# Antibody Fv variants against an HTH arsR-type domain-containing protein

The target is an HTH arsR-type domain-containing protein from the Terrabacteria group.

Target sequence (residues unprefixed): MLNDNLFEVLAEPNRRTILDYLRVKECTVGEMVDLMQLSQPGVSKHLRILREAGLVSLRKEAQRHVYSLNAKPLEEIHDWLMPYRQFWTNKLDHLERLLDEDETP

Starting Fv (heavy H: and light L:, each numbered sequentially): VH: QVQLVQSGAEVKKPGASVKVSCKASGYNFKYYIMNWMRQAPGQGLEWMGWIFALRNVTKYADKFQGRVTFTLDTSISTAYMELSRLRSDDTAVYYCARGASNYDPGDYWGQGTLVTVSS VL: DVVMTQSPLSLPVTLGQPASISCRSSQSLGSSNVSTELHWYLQKPGQSPQLLIYKISNRASGVPDRFSGSGSGTDFTLKISRVEAEDVGVYYCMQDSYTGSTFGQGTKLEIK

Co-folded model of the target and the binder:
Amino acid sequence: MLNDNLFEVLAEPNRRTILDYLRVKECTVGEMVDLMQLSQPGVSKHLRILREAGLVSLRKEAQRHVYSLNAKPLEEIHDWLMPYRQFWTNKLDHLERLLDEDETP
Amino acid sequence: QVQLVQSGAEVKKPGASVKVSCKASGYNFKYYIMNWMRQAPGQGLEWMGWIFALRNVTKYADKFQGRVTFTLDTSISTAYMELSRLRSDDTAVYYCARGASNYDPGDYWGQGTLVTVSS
Amino acid sequence: DVVMTQSPLSLPVTLGQPASISCRSSQSLGSSNVSTELHWYLQKPGQSPQLLIYKISNRASGVPDRFSGSGSGTDFTLKISRVEAEDVGVYYCMQDSYTGSTFGQGTKLEIK
């Protein structure tokens, strides 16, 4: 079942930016603060919201608190989007077929 | 397939600048970080910094801060590294690299660009 | 800065024998979980470096299973179960982070 909270979480541009960085490699809160040029409380709040939504995981490694991407919830959005793909893919293919049929007896 | 192709070797005098290009193909250039490394003759690898086109963000290693500039031309999928006020100990092979990521384990390096600084 | 120290720096090995390269960081990098950004590279003579192992223990595409990586905290190891002639080159460990990346000094593997 698609989680409506997930869309609210992803609507925030800063949270999408955090996910873009975590897609490449994991990082600490301090690294994310440097990358985002936001306050540490602001970044920490975004990370908490992302973690509560299941989009990031936190682990303690060697005196570091490290955040990593958990992309599993995004599979629900992908699955929701896939039927819509046919509307913009099929429209191009459908128009092409109509043009070919008009030109062919 | 992913490919990084760098500009050719250069010979420079002390005090000059050099600009090395790195043309990427085979992937969506702006969604990945590009790293720059160098390797002096007979020496190990040294990280110089990275640039991320999607977020227009750069990070320079402290040793090069103030002398190195990374730029991009996303319309031609090309990264540039410029090193100024060259010294003889800047003689090295310079590499661009798109390293492995959490969900794309591909690792790709340019062929290297030899920059020789001699008086 | 995180300092990466490799040992040995020179590693002559007989064909078919095992080899082991150690990498030690000046700061703890975390557990032996696959998510720690500790990588191993091989630079064959005259070539650009190529990735062997990423995130401690994951083999890069096309890397034979005779290569393995392990470690946690400050101590990491690359092992080759049976050395072949094509394994000659300089091996580097690297810690990777958004604030900076650091290479070890390199270990030159040679067939004796």

All structures and outcomes here are computed predictions, and no binding has been measured.

## 1. L:S35A

The swap L:S35A, in CDR-L1, is predicted to boost binding over the starting design. The serine's backbone hydrogen-bonds to R59, whereas the alanine's bonds to E31 and the residue rests against E26 and C27. Nearby, L:N33 gains a backbone hydrogen bond to T28 and L:V34 meets E31, suggesting that the whole loop settles differently. This variant becomes the reference, the design on which the next swaps are made and judged.

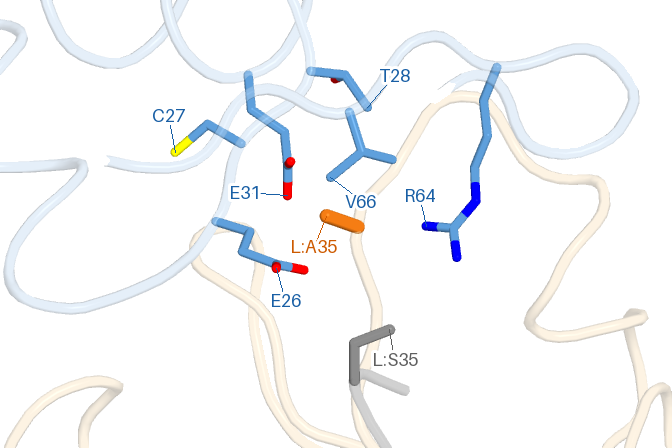
L:S35A near E26, C27 and E31, with the old binder laid onto the new pose, the old side chain gray, the new one orange and target residues blue. The close-ups each come from a single predicted structure, whose polar contacts are dashed; some don't hold up in repeat predictions, and the text doesn't count them.

## 2. L:Y98W

With L:Y98W in CDR-L3, predicted binding is improved. The tyrosine lies against Y21, V24, K25, C27 and L35 and hydrogen-bonds to the Y21 backbone. Tryptophan keeps that packing, adds E31 and bonds instead to the backbone of K25 and E26. Its larger ring probably covers this partly nonpolar patch better while still offering a hydrogen-bond donor. The swap is carried forward.

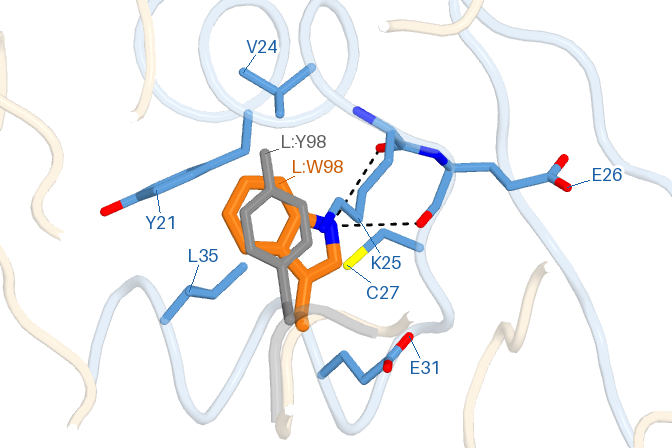
L:Y98W among Y21, V24, K25, E26, C27 and L35.

## 3. L:D96N

L:D96N, in CDR-L3, leaves predicted binding essentially unchanged. The neutral amide gives up the aspartate's salt bridge to K25, and L:W98 loses its bond to that residue's backbone. New K25 contacts from L:A35 and L:E37 may compensate. The reference keeps aspartate.

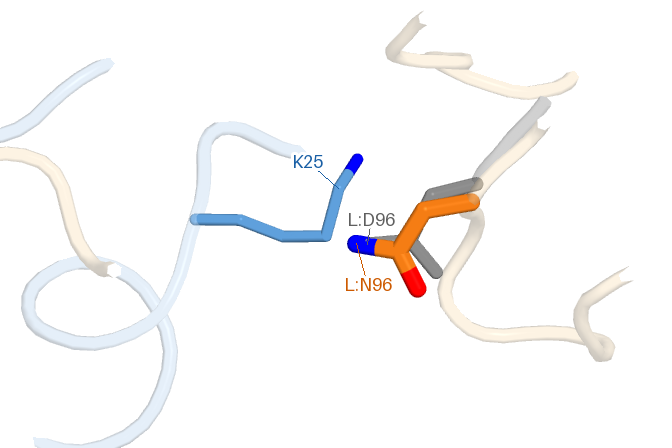
L:D96N beside K25.

## 4. L:S31D

Predicted binding stays about level with the CDR-L1 swap L:S31D. Serine only grazes Q63 and aspartate only grazes R64, so the added charge finds no salt bridge. L:A35 loses its packing against E26, and the swap is not kept.

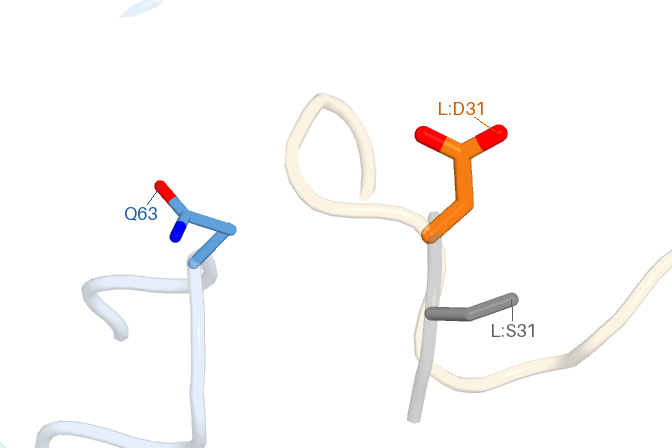
L:S31D near Q63.

## 5. L:W98V

L:W98V is predicted to diminish binding sharply. Valine still touches C27, E31 and L35, but loses the packing against Y21, V24 and K25 and the hydrogen bonds to the target backbone. A short, branched side chain apparently cannot span the patch, and new bonds from H:N102 to L22 and L:T36 to R64 do not make up for it. Tryptophan stays.

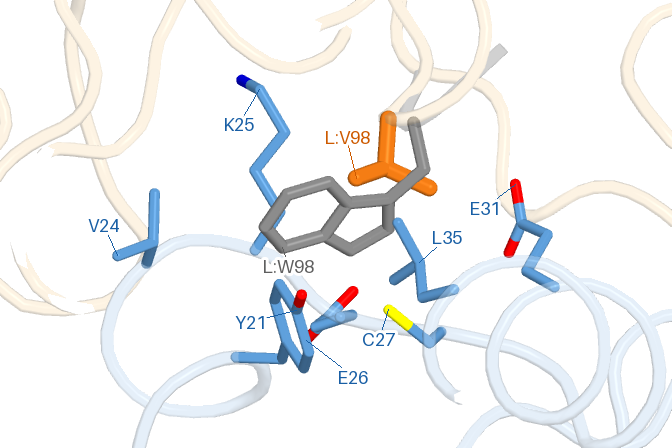
L:W98V with Y21, V24, K25, C27, E31 and L35.

## 6. H:N102W, L:N33D, L:W98V

When H:N102W in CDR-H3 joins L:N33D and L:W98V, predicted binding is greatly reduced. In the reference, H:N102 brushes V24 and the L:N33 backbone bonds to T28. The variant cannot be placed reliably, so its contacts are unknown. L:W98V is very costly alone and may suffice to explain the result. None of the swaps is kept.

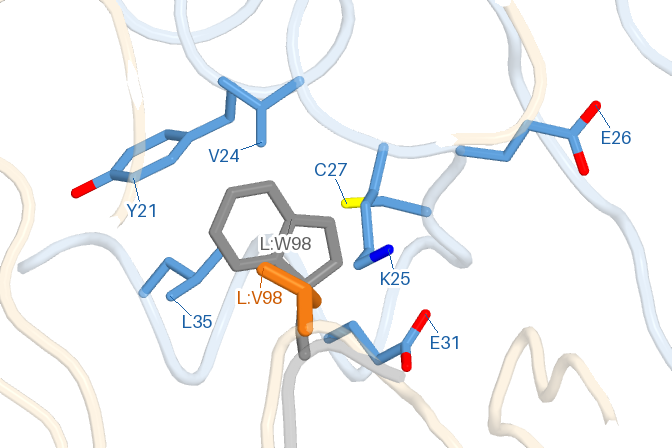
L:W98V shown with Y21, K25, E26 and L35.

## 7. H:Y31I, H:L54Y, H:V57E

H:Y31I in CDR-H1, with H:L54Y and H:V57E in CDR-H2, is predicted to diminish binding. H:I31 keeps the backbone bond to R23 but lacks the tyrosine's packing there. H:Y54 meets D20 as leucine does, and H:E57 turns a glancing contact with Y21 into packing and a hydrogen bond. Meanwhile CDR-L1 loses contacts with T28, E26 and E31. The losses may outweigh the gains, though no single swap can be blamed. The reference stands.

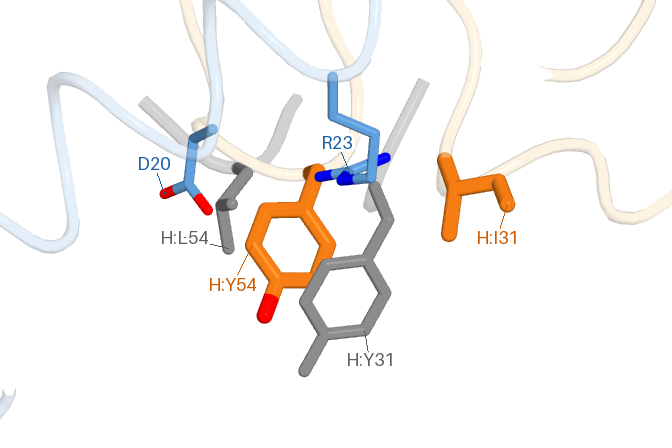
H:Y31I and H:L54Y beside D20 and R23.

## 8. H:R55H, L:G30L, L:A35V

Combining H:R55H in CDR-H2 with L:G30L and L:A35V in CDR-L1 improves predicted binding. Histidine trades the arginine's salt bridge with D20 for a hydrogen bond and packing. It still touches T17, but no longer bonds to it or lies against Y21. L:L30 reaches E61, which glycine hardly contacts, and L:V35 retains the alanine's contacts with E26, C27, V66 and E31. Added nonpolar bulk in CDR-L1 may help, but the swaps are not tested separately. All three enter the reference.

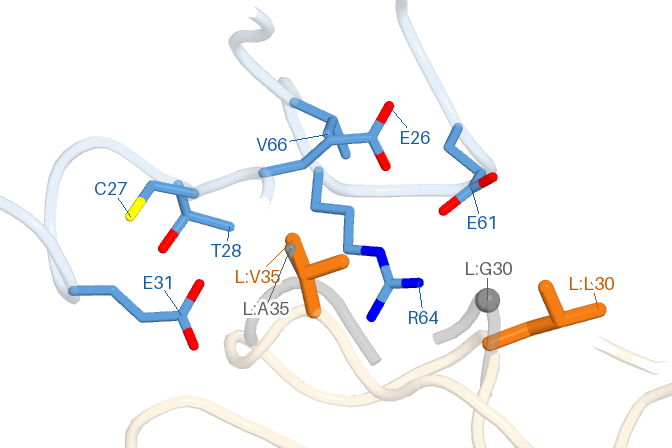
L:A35V and L:G30L with E26, C27, E31, E61 and V66.

## 9. H:N102I, L:V35A, L:W98Y

Predicted binding is reduced by H:N102I together with the reversions L:V35A and L:W98Y. Isoleucine loses the asparagine's bond to the L22 backbone and leans on K25, while alanine keeps the valine's partners. Tyrosine bonds to the backbone of Y21 in place of E26. Variant 2 makes the loss of tryptophan a likely contributor. Despite a new salt bridge from L:K55 to E26, the variant is set aside.

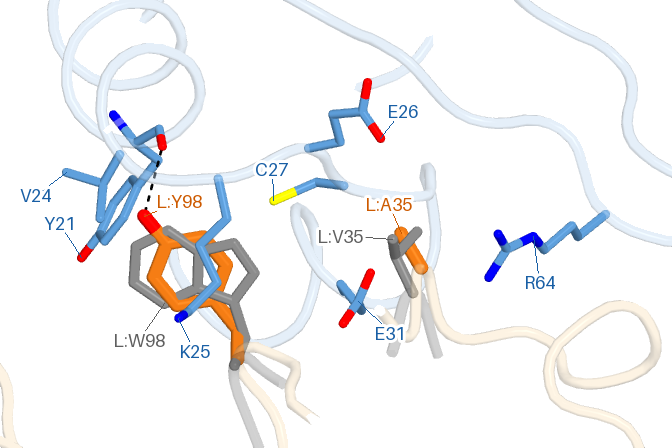
L:W98Y and L:V35A near Y21, K25, E26, C27 and E31.

## 10. L:W98L

On its own, L:W98L is predicted to diminish binding. Leucine keeps Y21, K25 and L35 and adds C27, but its side chain cannot hydrogen-bond to the E26 backbone. Both this position and H:F52 lose V24, while H:K59 gains a salt bridge to D34. Nonpolar bulk seems to replace only part of what the indole supplies, and the reference is retained.

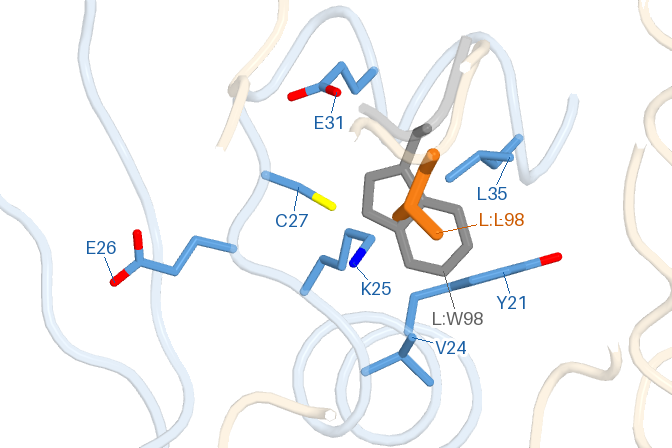
L:W98L among Y21, V24, K25, E26, C27 and L35.

## 11. L:S32E

The CDR-L1 swap L:S32E makes little difference to predicted binding. A backbone hydrogen bond to R64 gives way to packing against Q63, plausibly an even exchange. Serine remains in the reference.

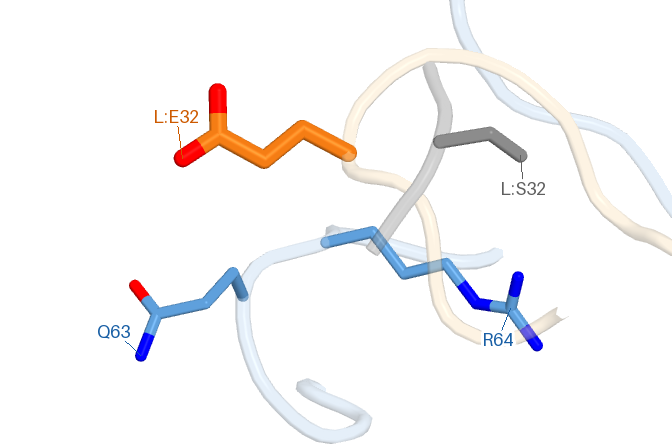
L:S32E beside Q63 and R64, with the old binder laid onto the new pose.

## 12. H:I33W, H:H55L, L:W98H

With H:I33W in CDR-H1, H:H55L and L:W98H, predicted binding falls steeply. The replaced residues supply packing against V24, a hydrogen bond to D20 and the indole's broad contact, respectively. No dependable pose emerges for the variant, so contacts cannot show which change matters most. All three are dropped.

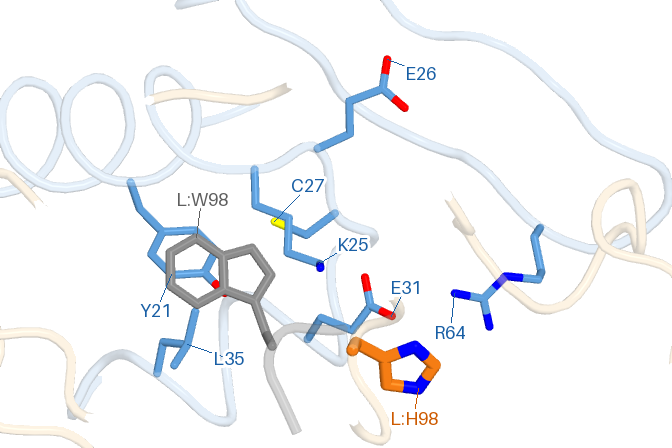
L:W98H shown with Y21, K25, E26, C27 and L35.

## 13. H:N102Y

Predicted binding is about the same after H:N102Y. The asparagine's hydrogen bond to the L22 backbone disappears, and the ring lies against R23 and A71 instead. This position appears to accept either a polar bond or aromatic packing. The reference keeps asparagine.

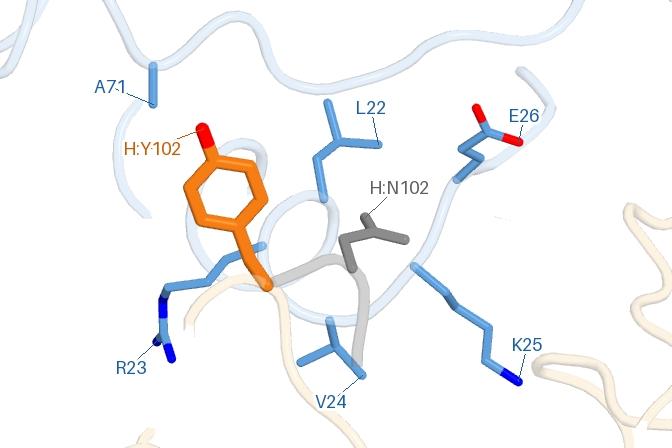
H:N102Y near L22, R23 and A71.

## 14. H:H55N, L:L30R, L:W98I

Together, H:H55N, L:L30R and L:W98I are predicted to diminish binding severely. Asparagine leaves T17 and D20 to bond with Y21. Arginine only skims E61, forming no salt bridge in return for the leucine's packing. Isoleucine picks up C27 and E31 but loses Y21 and the E26 backbone bond. Its branching resembles valine's and may fit as poorly, although the other swaps could share the cost. None is adopted.

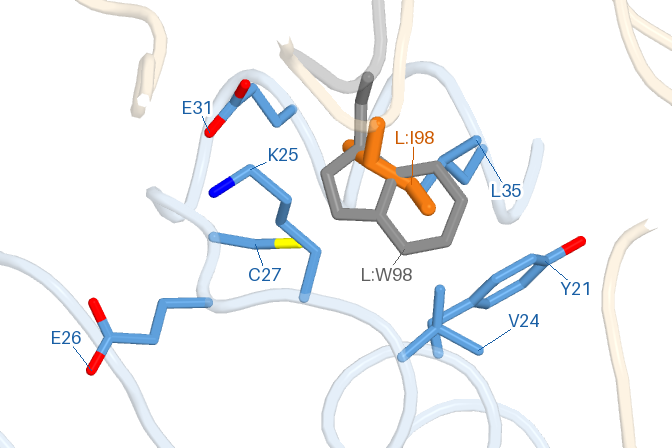
L:W98I with Y21, V24, K25, C27, E31 and L35.

## 15. H:Y103P, L:V35T, L:W98F

The variant carrying H:Y103P in CDR-H3, L:V35T and L:W98F shows reduced predicted binding. Proline makes no lasting contact where tyrosine lies against R23 and L69. Threonine adds a hydrogen bond to E31 but gives up C27 and V66. Phenylalanine preserves the tryptophan's packing yet has no donor for the E26 backbone. Any of these losses could contribute, and the reference holds.

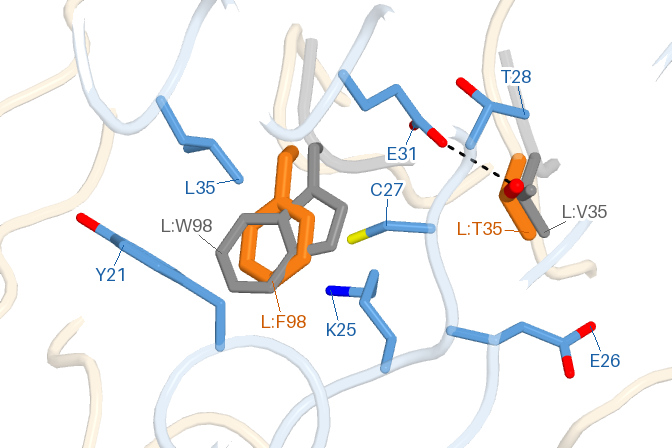
L:W98F and L:V35T near Y21, K25, E26, C27 and E31.

## 16. H:Y31F, H:Y103P, L:W98L

H:Y31F, H:Y103P and L:W98L in combination are predicted to diminish binding. Phenylalanine keeps the backbone bond to R23, but proline scarcely reaches R23 and loses L69. Leucine retains only K25 and L35. Since L:W98L alone also lowers predicted binding, the cost of the heavy-chain swaps is unclear. The variant is not carried forward.

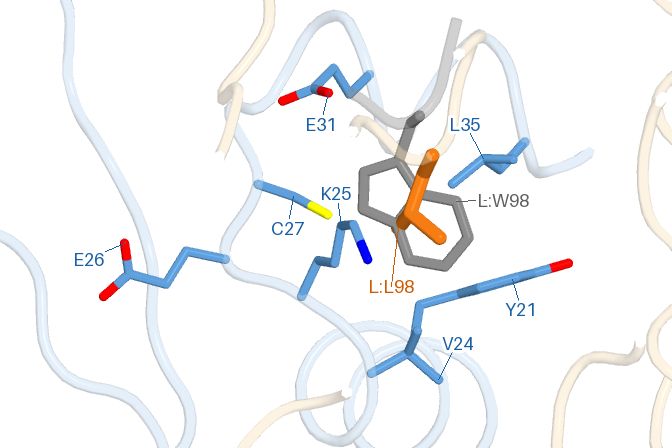
L:W98L shown with Y21, V24, K25 and L35.

## 17. L:W98E

After L:W98E, predicted binding is strongly reduced. Glutamate loses Y21, V24, K25 and the E26 backbone bond, and lies against D34 and L35. Its negative charge sits close to E31 and D34, so repulsion probably compounds the lost packing. The reference keeps tryptophan.

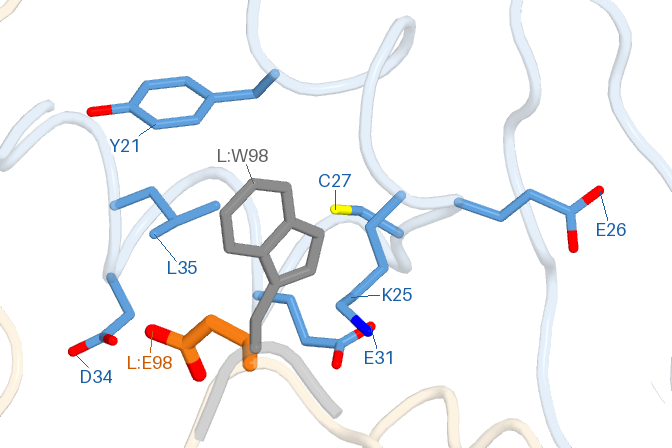
L:W98E near Y21, K25, E31, D34 and L35.

## The final design and what the target favors

The best design is variant 8, which differs from the start by H:R55H, L:G30L, L:S35V and L:Y98W. Its predicted binding is greatly improved over the start, and its modelled interface is moderately confident.

Final sequence: VH: QVQLVQSGAEVKKPGASVKVSCKASGYNFKYYIMNWMRQAPGQGLEWMGWIFALHNVTKYADKFQGRVTFTLDTSISTAYMELSRLRSDDTAVYYCARGASNYDPGDYWGQGTLVTVSS VL: DVVMTQSPLSLPVTLGQPASISCRSSQSLLSSNVVTELHWYLQKPGQSPQLLIYKISNRASGVPDRFSGSGSGTDFTLKISRVEAEDVGVYYCMQDSWTGSTFGQGTKLEIK

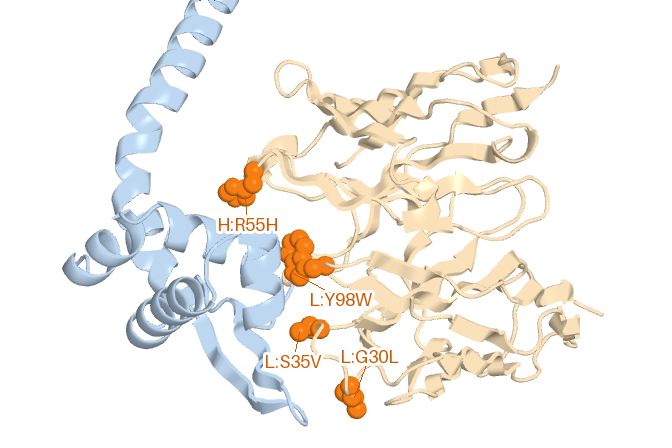
The whole final complex, with the target pale blue, the binder pale orange and side chains that differ from the start as orange spheres.

Above all, the predictions favor tryptophan at L:98, where a broad ring covers Y21, V24, K25 and L35 and donates a hydrogen bond to the E26 backbone. They also favor a small nonpolar residue at L:35, against E26, C27 and V66. Valine there, leucine at L:30 against E61 and histidine at H:55 against T17 and D20 are supported as a set.

The heavy chain adds nonpolar and aromatic packing: H:I33 on V24, H:W50 on the target's L35, H:F52 and H:L54 around D20, and H:Y103 on R23 and L69. None of these is tested alone. The single swaps tried at L:31, L:32, L:96 and H:102 are tolerated without gain.

The clearest things to avoid are at L:98: a smaller aliphatic side chain, especially valine, or a negative charge beside E31 and D34.